# Minibinder designs against a Magnetococcus DUF721 domain-containing protein

Target sequence: MGKVVAPWMEHPTGQASLIWKYWHRAISPHIAQHTEPVRLNKGVLTVRVDSASWAQELSFLKTELLEHLNRVLPEPLVADMKFVQGPLKRHQQQRPPNPKTPLPPPRPDEQEKVRAIVAHVADATLRETLYRTLTKHLVWMRLHRSPFK

Starting binder sequence: PSPAERREARRAARLIDRLVRSLIRSAFYVDPDDDEGRALYASLDDDIKELLKEARELRRKYR

All structures and changes in binding described here are computed, and none has been measured.

## Design 1: Phe28 to His

Phe28, in the binder's first helix, becomes a smaller, more polar ring. Its original contacts are unknown because the starting binder cannot be placed reliably on the target. On a first pass, the substitution seems neutral for predicted binding. Placement stays uncertain, and the starting sequence remains the current lead.

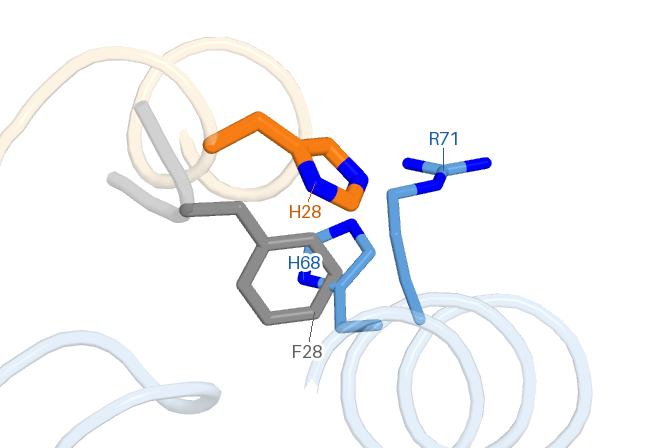
Phe28 to His near the target's His68 and Arg71, with the old binder overlaid on the new pose, the old side chain gray, the new one orange and target residues blue. Dashes in these pictures mark polar contacts in a single prediction; only those that persist from model to model count as bonds in the text.

## Design 2: Ser26 to Asn and Ser43 to Glu

The binder trades Ser26 in helix 1 for an amide and Ser43 in helix 2 for an acid; neither serine has a known partner. Predicted binding is about preserved in this mutant. The added polar groups do not settle its position, and both are dropped.

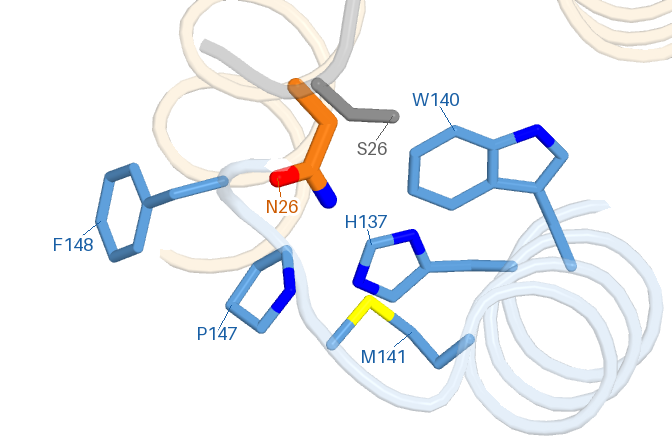
Ser26 to Asn, with the target's His137, Trp140 and Met141.

## Design 3: Leu19 to Ile

Binder Leu19, in helix 1 and without assigned contacts, changes shape while staying hydrophobic. With isoleucine, modelled binding holds steady. The complex is still unresolved, so the current lead keeps leucine.

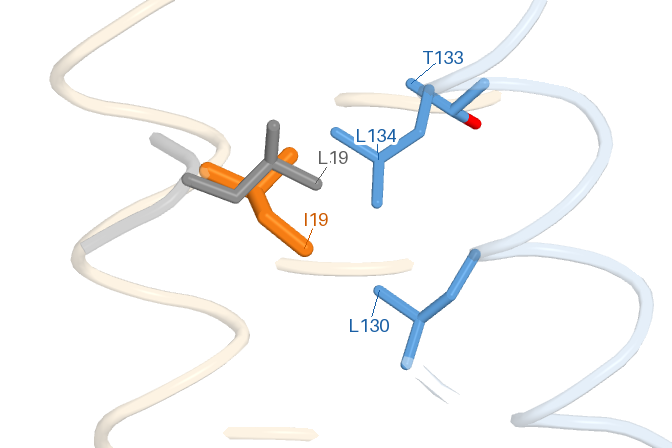
Leu19 to Ile, with the target's Leu130, Thr133 and Leu134.

## Design 4: Ala42 to Phe and Leu52 to Thr

In the binder's second helix, Ala42 gains an aromatic ring and Leu52 becomes smaller and more polar. Neither has established contacts. The predicted effect on binding is essentially null. No dependable interface emerges, and neither substitution is kept.

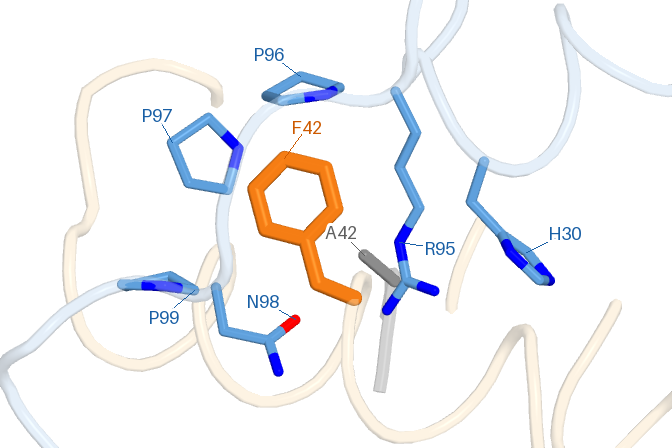
Ala42 to Phe, with the target's His30 and Arg95 through Pro99.

## Design 5: Glu8 to Gln

Binder Glu8, early in helix 1 and with no known partner, loses its charge but keeps its length. Computed affinity turns out about unchanged. Removing this charge appears insufficient to define a binding mode, and glutamate stays.

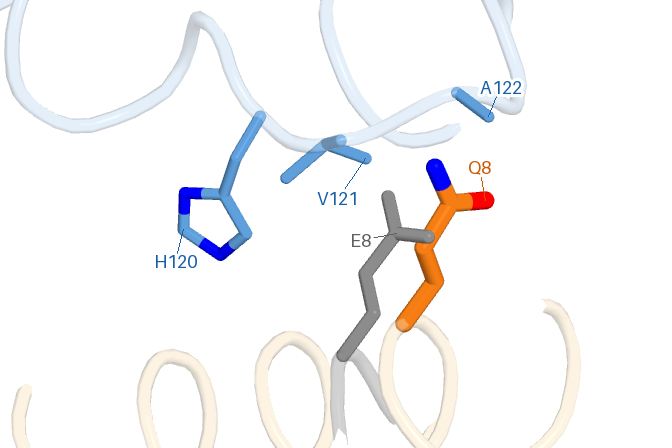
Glu8 to Gln, with the target's His120, Val121 and Ala122.

## Design 6: Asp45 to Asn

Binder Asp45 in helix 2, whose contacts are undetermined, becomes an amide of similar size. This leaves predicted binding much as it was. Asparagine can hydrogen-bond but cannot form a salt bridge, a difference the uncertain model cannot assess. Aspartate is retained.

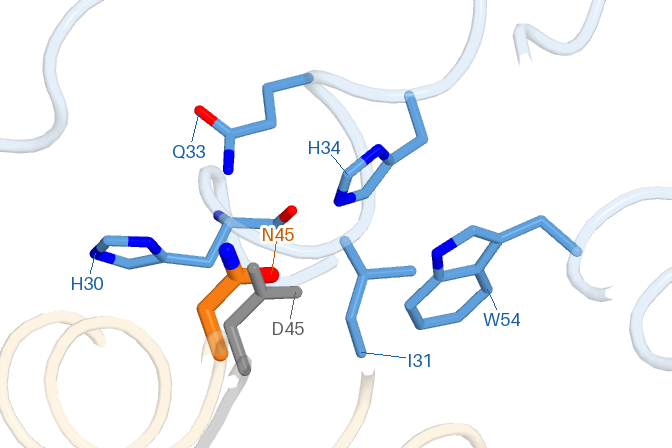
Asp45 to Asn, with the target's His30, Gln33, His34 and Trp54.

## Design 7: Arg11 to Ala

Binder Arg11 in helix 1, also without assigned contacts, gives up its long, positive side chain. The change looks neutral for modelled binding. Alanine generally favors helices, but the binder still finds no clear site, and arginine stays.

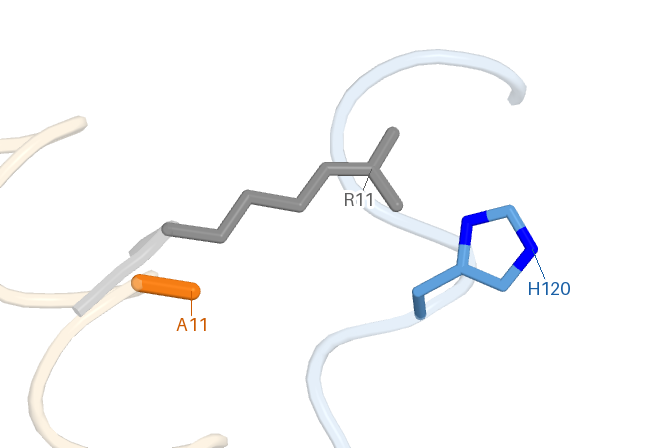
Arg11 to Ala, with the target's His120.

## Design 8: Glu8 to Asn

Binder Glu8, its partners still unknown, is now both shortened and neutralized. The mutant roughly preserves predicted binding. Like glutamine, asparagine leaves the complex ill-defined, and the current lead stands.

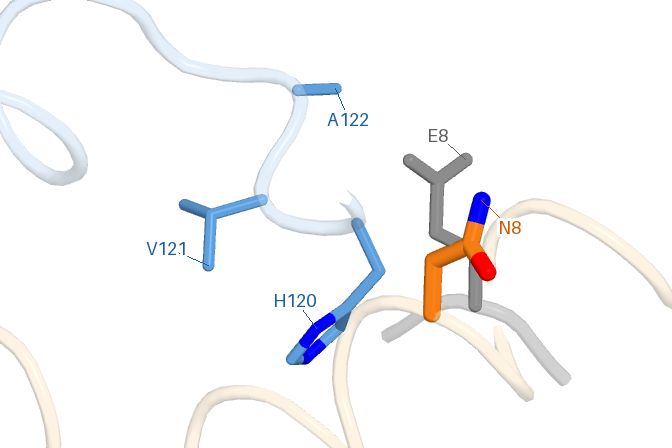
Glu8 to Asn, with the target's His120, Val121 and Ala122.

## Design 9: Leu40 to Ile

Binder Leu40, in helix 2 and with no trustworthy contacts, has its branch moved closer to the backbone. With this swap, computed binding stays level. There is no reliable interface in which to judge the fit, and leucine remains.

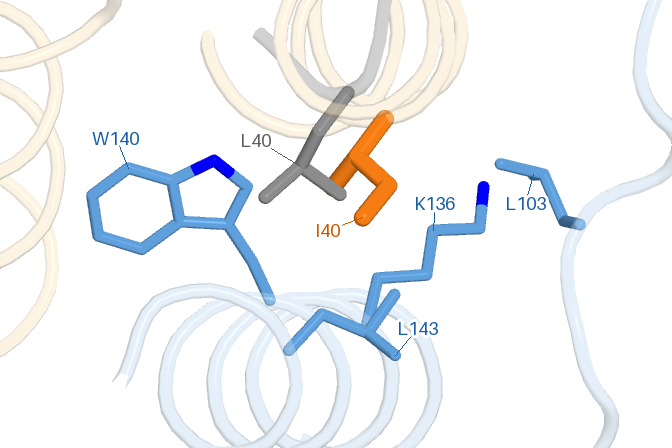
Leu40 to Ile, with the target's Leu103, Lys136, Trp140 and Leu143.

## Design 10: Ser26 to Asp

Binder Ser26, still without a known partner, takes on a negative charge. The modelled effect on binding is negligible. As with the design carrying asparagine here, placement remains doubtful, and serine is kept.

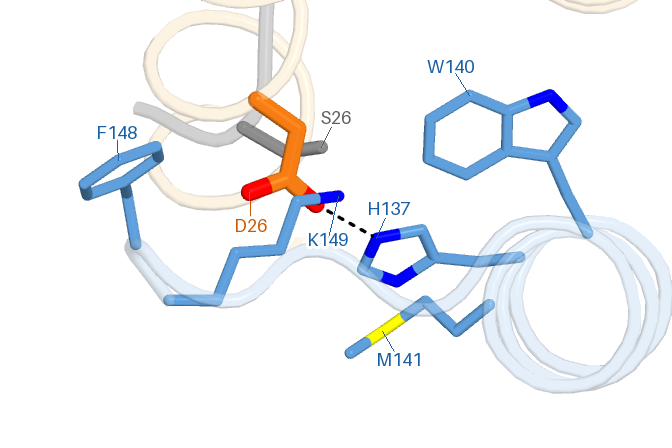
Ser26 to Asp, with the target's His137, Trp140 and Lys149.

## Design 11: Leu23 to Phe and Phe28 to Met

In binder helix 1, Leu23 becomes a bulky aromatic and Phe28 a flexible hydrophobe; neither has established contacts. Predicted affinity comes out about the same. Redistributing hydrophobic bulk this way yields no convincing complex, and both substitutions are set aside.

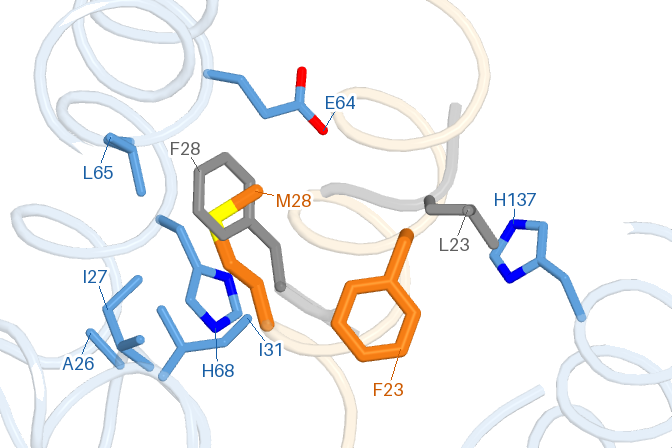
Leu23 to Phe and Phe28 to Met, with the target's Ile27, Ile31, Leu65, His68 and His137.

## Design 12: Leu23 to Ile

Binder Leu23, with no assigned contacts, changes to its isomer. The substitution greatly strengthens predicted binding, and this design becomes the current lead.

The binder now has a well-defined position, with Ile23 resting against the target's His137. Branching next to the backbone may present a compact nonpolar surface that suits the histidine ring better than leucine, or the phenylalanine tried in a pair. That contact alone does not explain so large a shift.

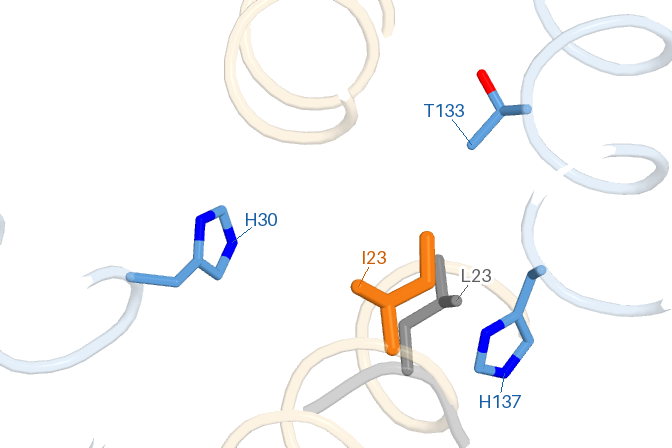
Leu23 to Ile, with the target's His30, Thr133 and His137.

## Design 13: Ile23 to Lys

Binder Ile23, which lies against the target's His137, becomes long and positively charged. This seems to hurt predicted binding severely.

The binder can no longer be placed with confidence. Lysine probably loses the compact fit and brings a charge that is costly to bury. Since leucine also leaves the complex unresolved, shape appears to matter as well as hydrophobicity. The current lead keeps Ile23.

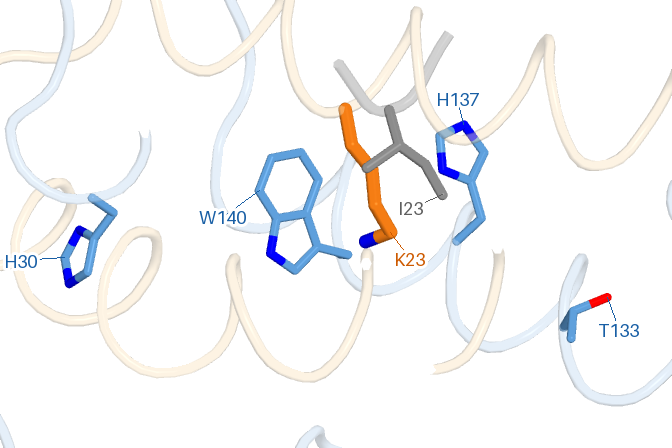
Ile23 to Lys, with the target's His30, Thr133, His137 and Trp140.

## Design 14: Phe28 to Gln and Asp46 to Glu

Binder Phe28 sits against the target's Ile27, Glu64, Leu65 and His68, while Asp46 in helix 2 only grazes the target's Arg95. With glutamine and glutamate in their places, predicted binding is largely preserved.

Gln28 keeps the target's Ile27 and Leu65 and reaches Ile31, but gives up Glu64 and His68. Glu46 has no lasting partner, and binder Ala39 loses touch with the target's Pro99. Glutamine's methylenes may replace enough of the ring's packing, although the paired changes could mask each other. Neither is carried forward.

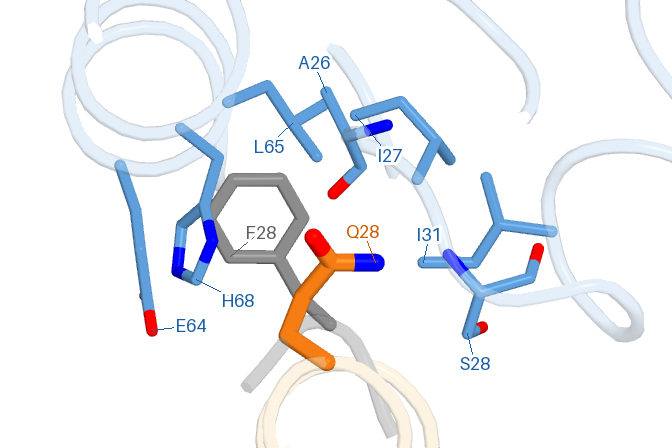
Phe28 to Gln, with the target's Ile27, Ile31, Glu64, Leu65 and His68.

## Design 15: Leu40 to Ile

The substitution from design 9 is now made alongside Ile23, where binder Leu40 contacts the target's Leu103 and Trp140. With isoleucine, predicted binding improves, and this design becomes the current lead.

Ile40 keeps those partners and adds the target's Pro99, Lys136 and His144. Binder Ser26 takes over from Ser22 in hydrogen-bonding to the target's His137. Binder Tyr29 now leans on the target's Arg145 and forms a backbone-to-backbone hydrogen bond with its Ser146. Binder Leu15 loses contact with the target's Leu130, and binder Asp47 loses its salt bridge to the target's Arg132.

The new branching probably fits better beside the target's Trp140 and reseats the binder a little. Its earlier neutrality suggests that such a refinement shows only once the binder has a defined position.

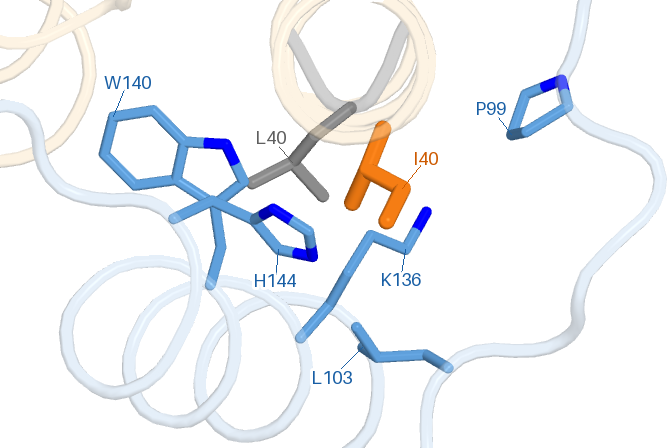
Leu40 to Ile, with the target's Pro99, Leu103, Lys136, Trp140 and His144.

## Design 16: Glu8 to Asn and Arg38 to Asn

Binder Glu8 only brushes the target's Ala122. Binder Arg38, in helix 2, lies against the target's Pro96 and makes a backbone hydrogen bond with its His30. Replacing both with asparagine has a strongly favorable effect on predicted binding, and both enter the current lead.

Asn38 hydrogen-bonds to the target's His30 and leaves Pro96, while Asn8 has no consistent partner. Binder Ile40 exchanges the target's Leu103 for Thr101, and binder Leu58 reaches the target's Leu126. Binder Asp31 and Glu36 lose contact with the target's Ser146 and Pro99, respectively.

A short, neutral amide may suit the target's His30 better than a long cation. Neither substitution can take the credit alone, however: Asn38 is never tried separately, and Asn8 is tried alone only in the unplaced starting binder.

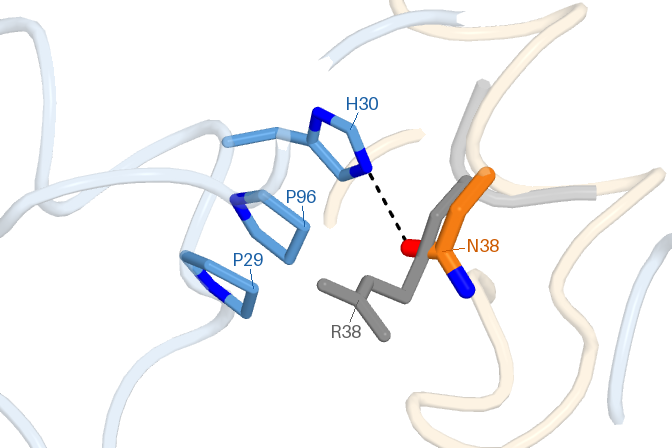
Arg38 to Asn, with the target's Pro29, His30 and Pro96.

## The resulting binder

Design 16 is the best overall, carrying Glu8 to Asn, Leu23 to Ile, Arg38 to Asn and Leu40 to Ile. It has a confidently modelled interface and is predicted to bind far better than the start.

Final binder sequence: PSPAERRNARRAARLIDRLVRSIIRSAFYVDPDDDEGNAIYASLDDDIKELLKEARELRRKYR

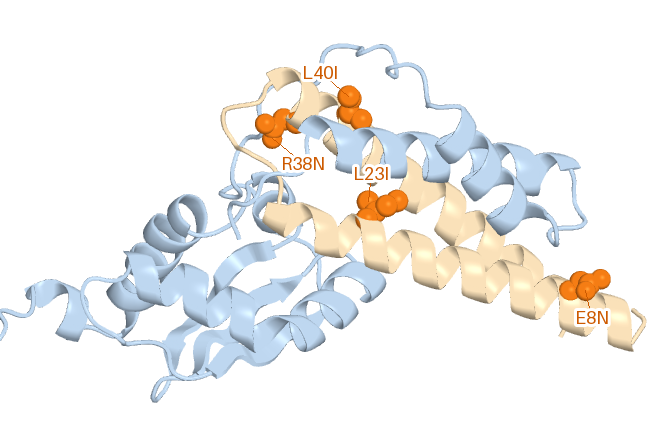
The whole final complex, with the target pale blue, the binder pale orange and side chains that differ from the start as orange spheres.

## What the predictions favor against this target

The clearest preference is for compact, branched hydrophobes on the target helix bearing Lys136, His137 and Trp140. Binder Ile23 meets His137 and binder Ile40 meets Lys136 and Trp140, each outperforming leucine in a single substitution, the latter with Ile23 already present.

The final model extends this nonpolar face through binder Ala12, Leu15, Ile16, Leu19, Leu44, Leu51 and Leu58, covering the target from Ile117 to Trp140. Binder Ile24, Ala27 and Phe28 cover another patch around the target's Ile31, Trp54 and Leu65, though position 28 appears to tolerate glutamine.

Polar positions favor matched partners. Binder Ser26 and Asn38 hydrogen-bond to the target's His137 and His30. Binder Arg25, Asp45 and Asp47 form salt bridges with the target's Glu57, Arg95 and Lys136, respectively. These roles rest mainly on modelled contacts rather than isolated tests.

The predictions argue most strongly against lysine or a return to leucine at binder position 23. Substitutions that look neutral in an unplaced binder remain open questions, so their positions should not be assumed free to vary.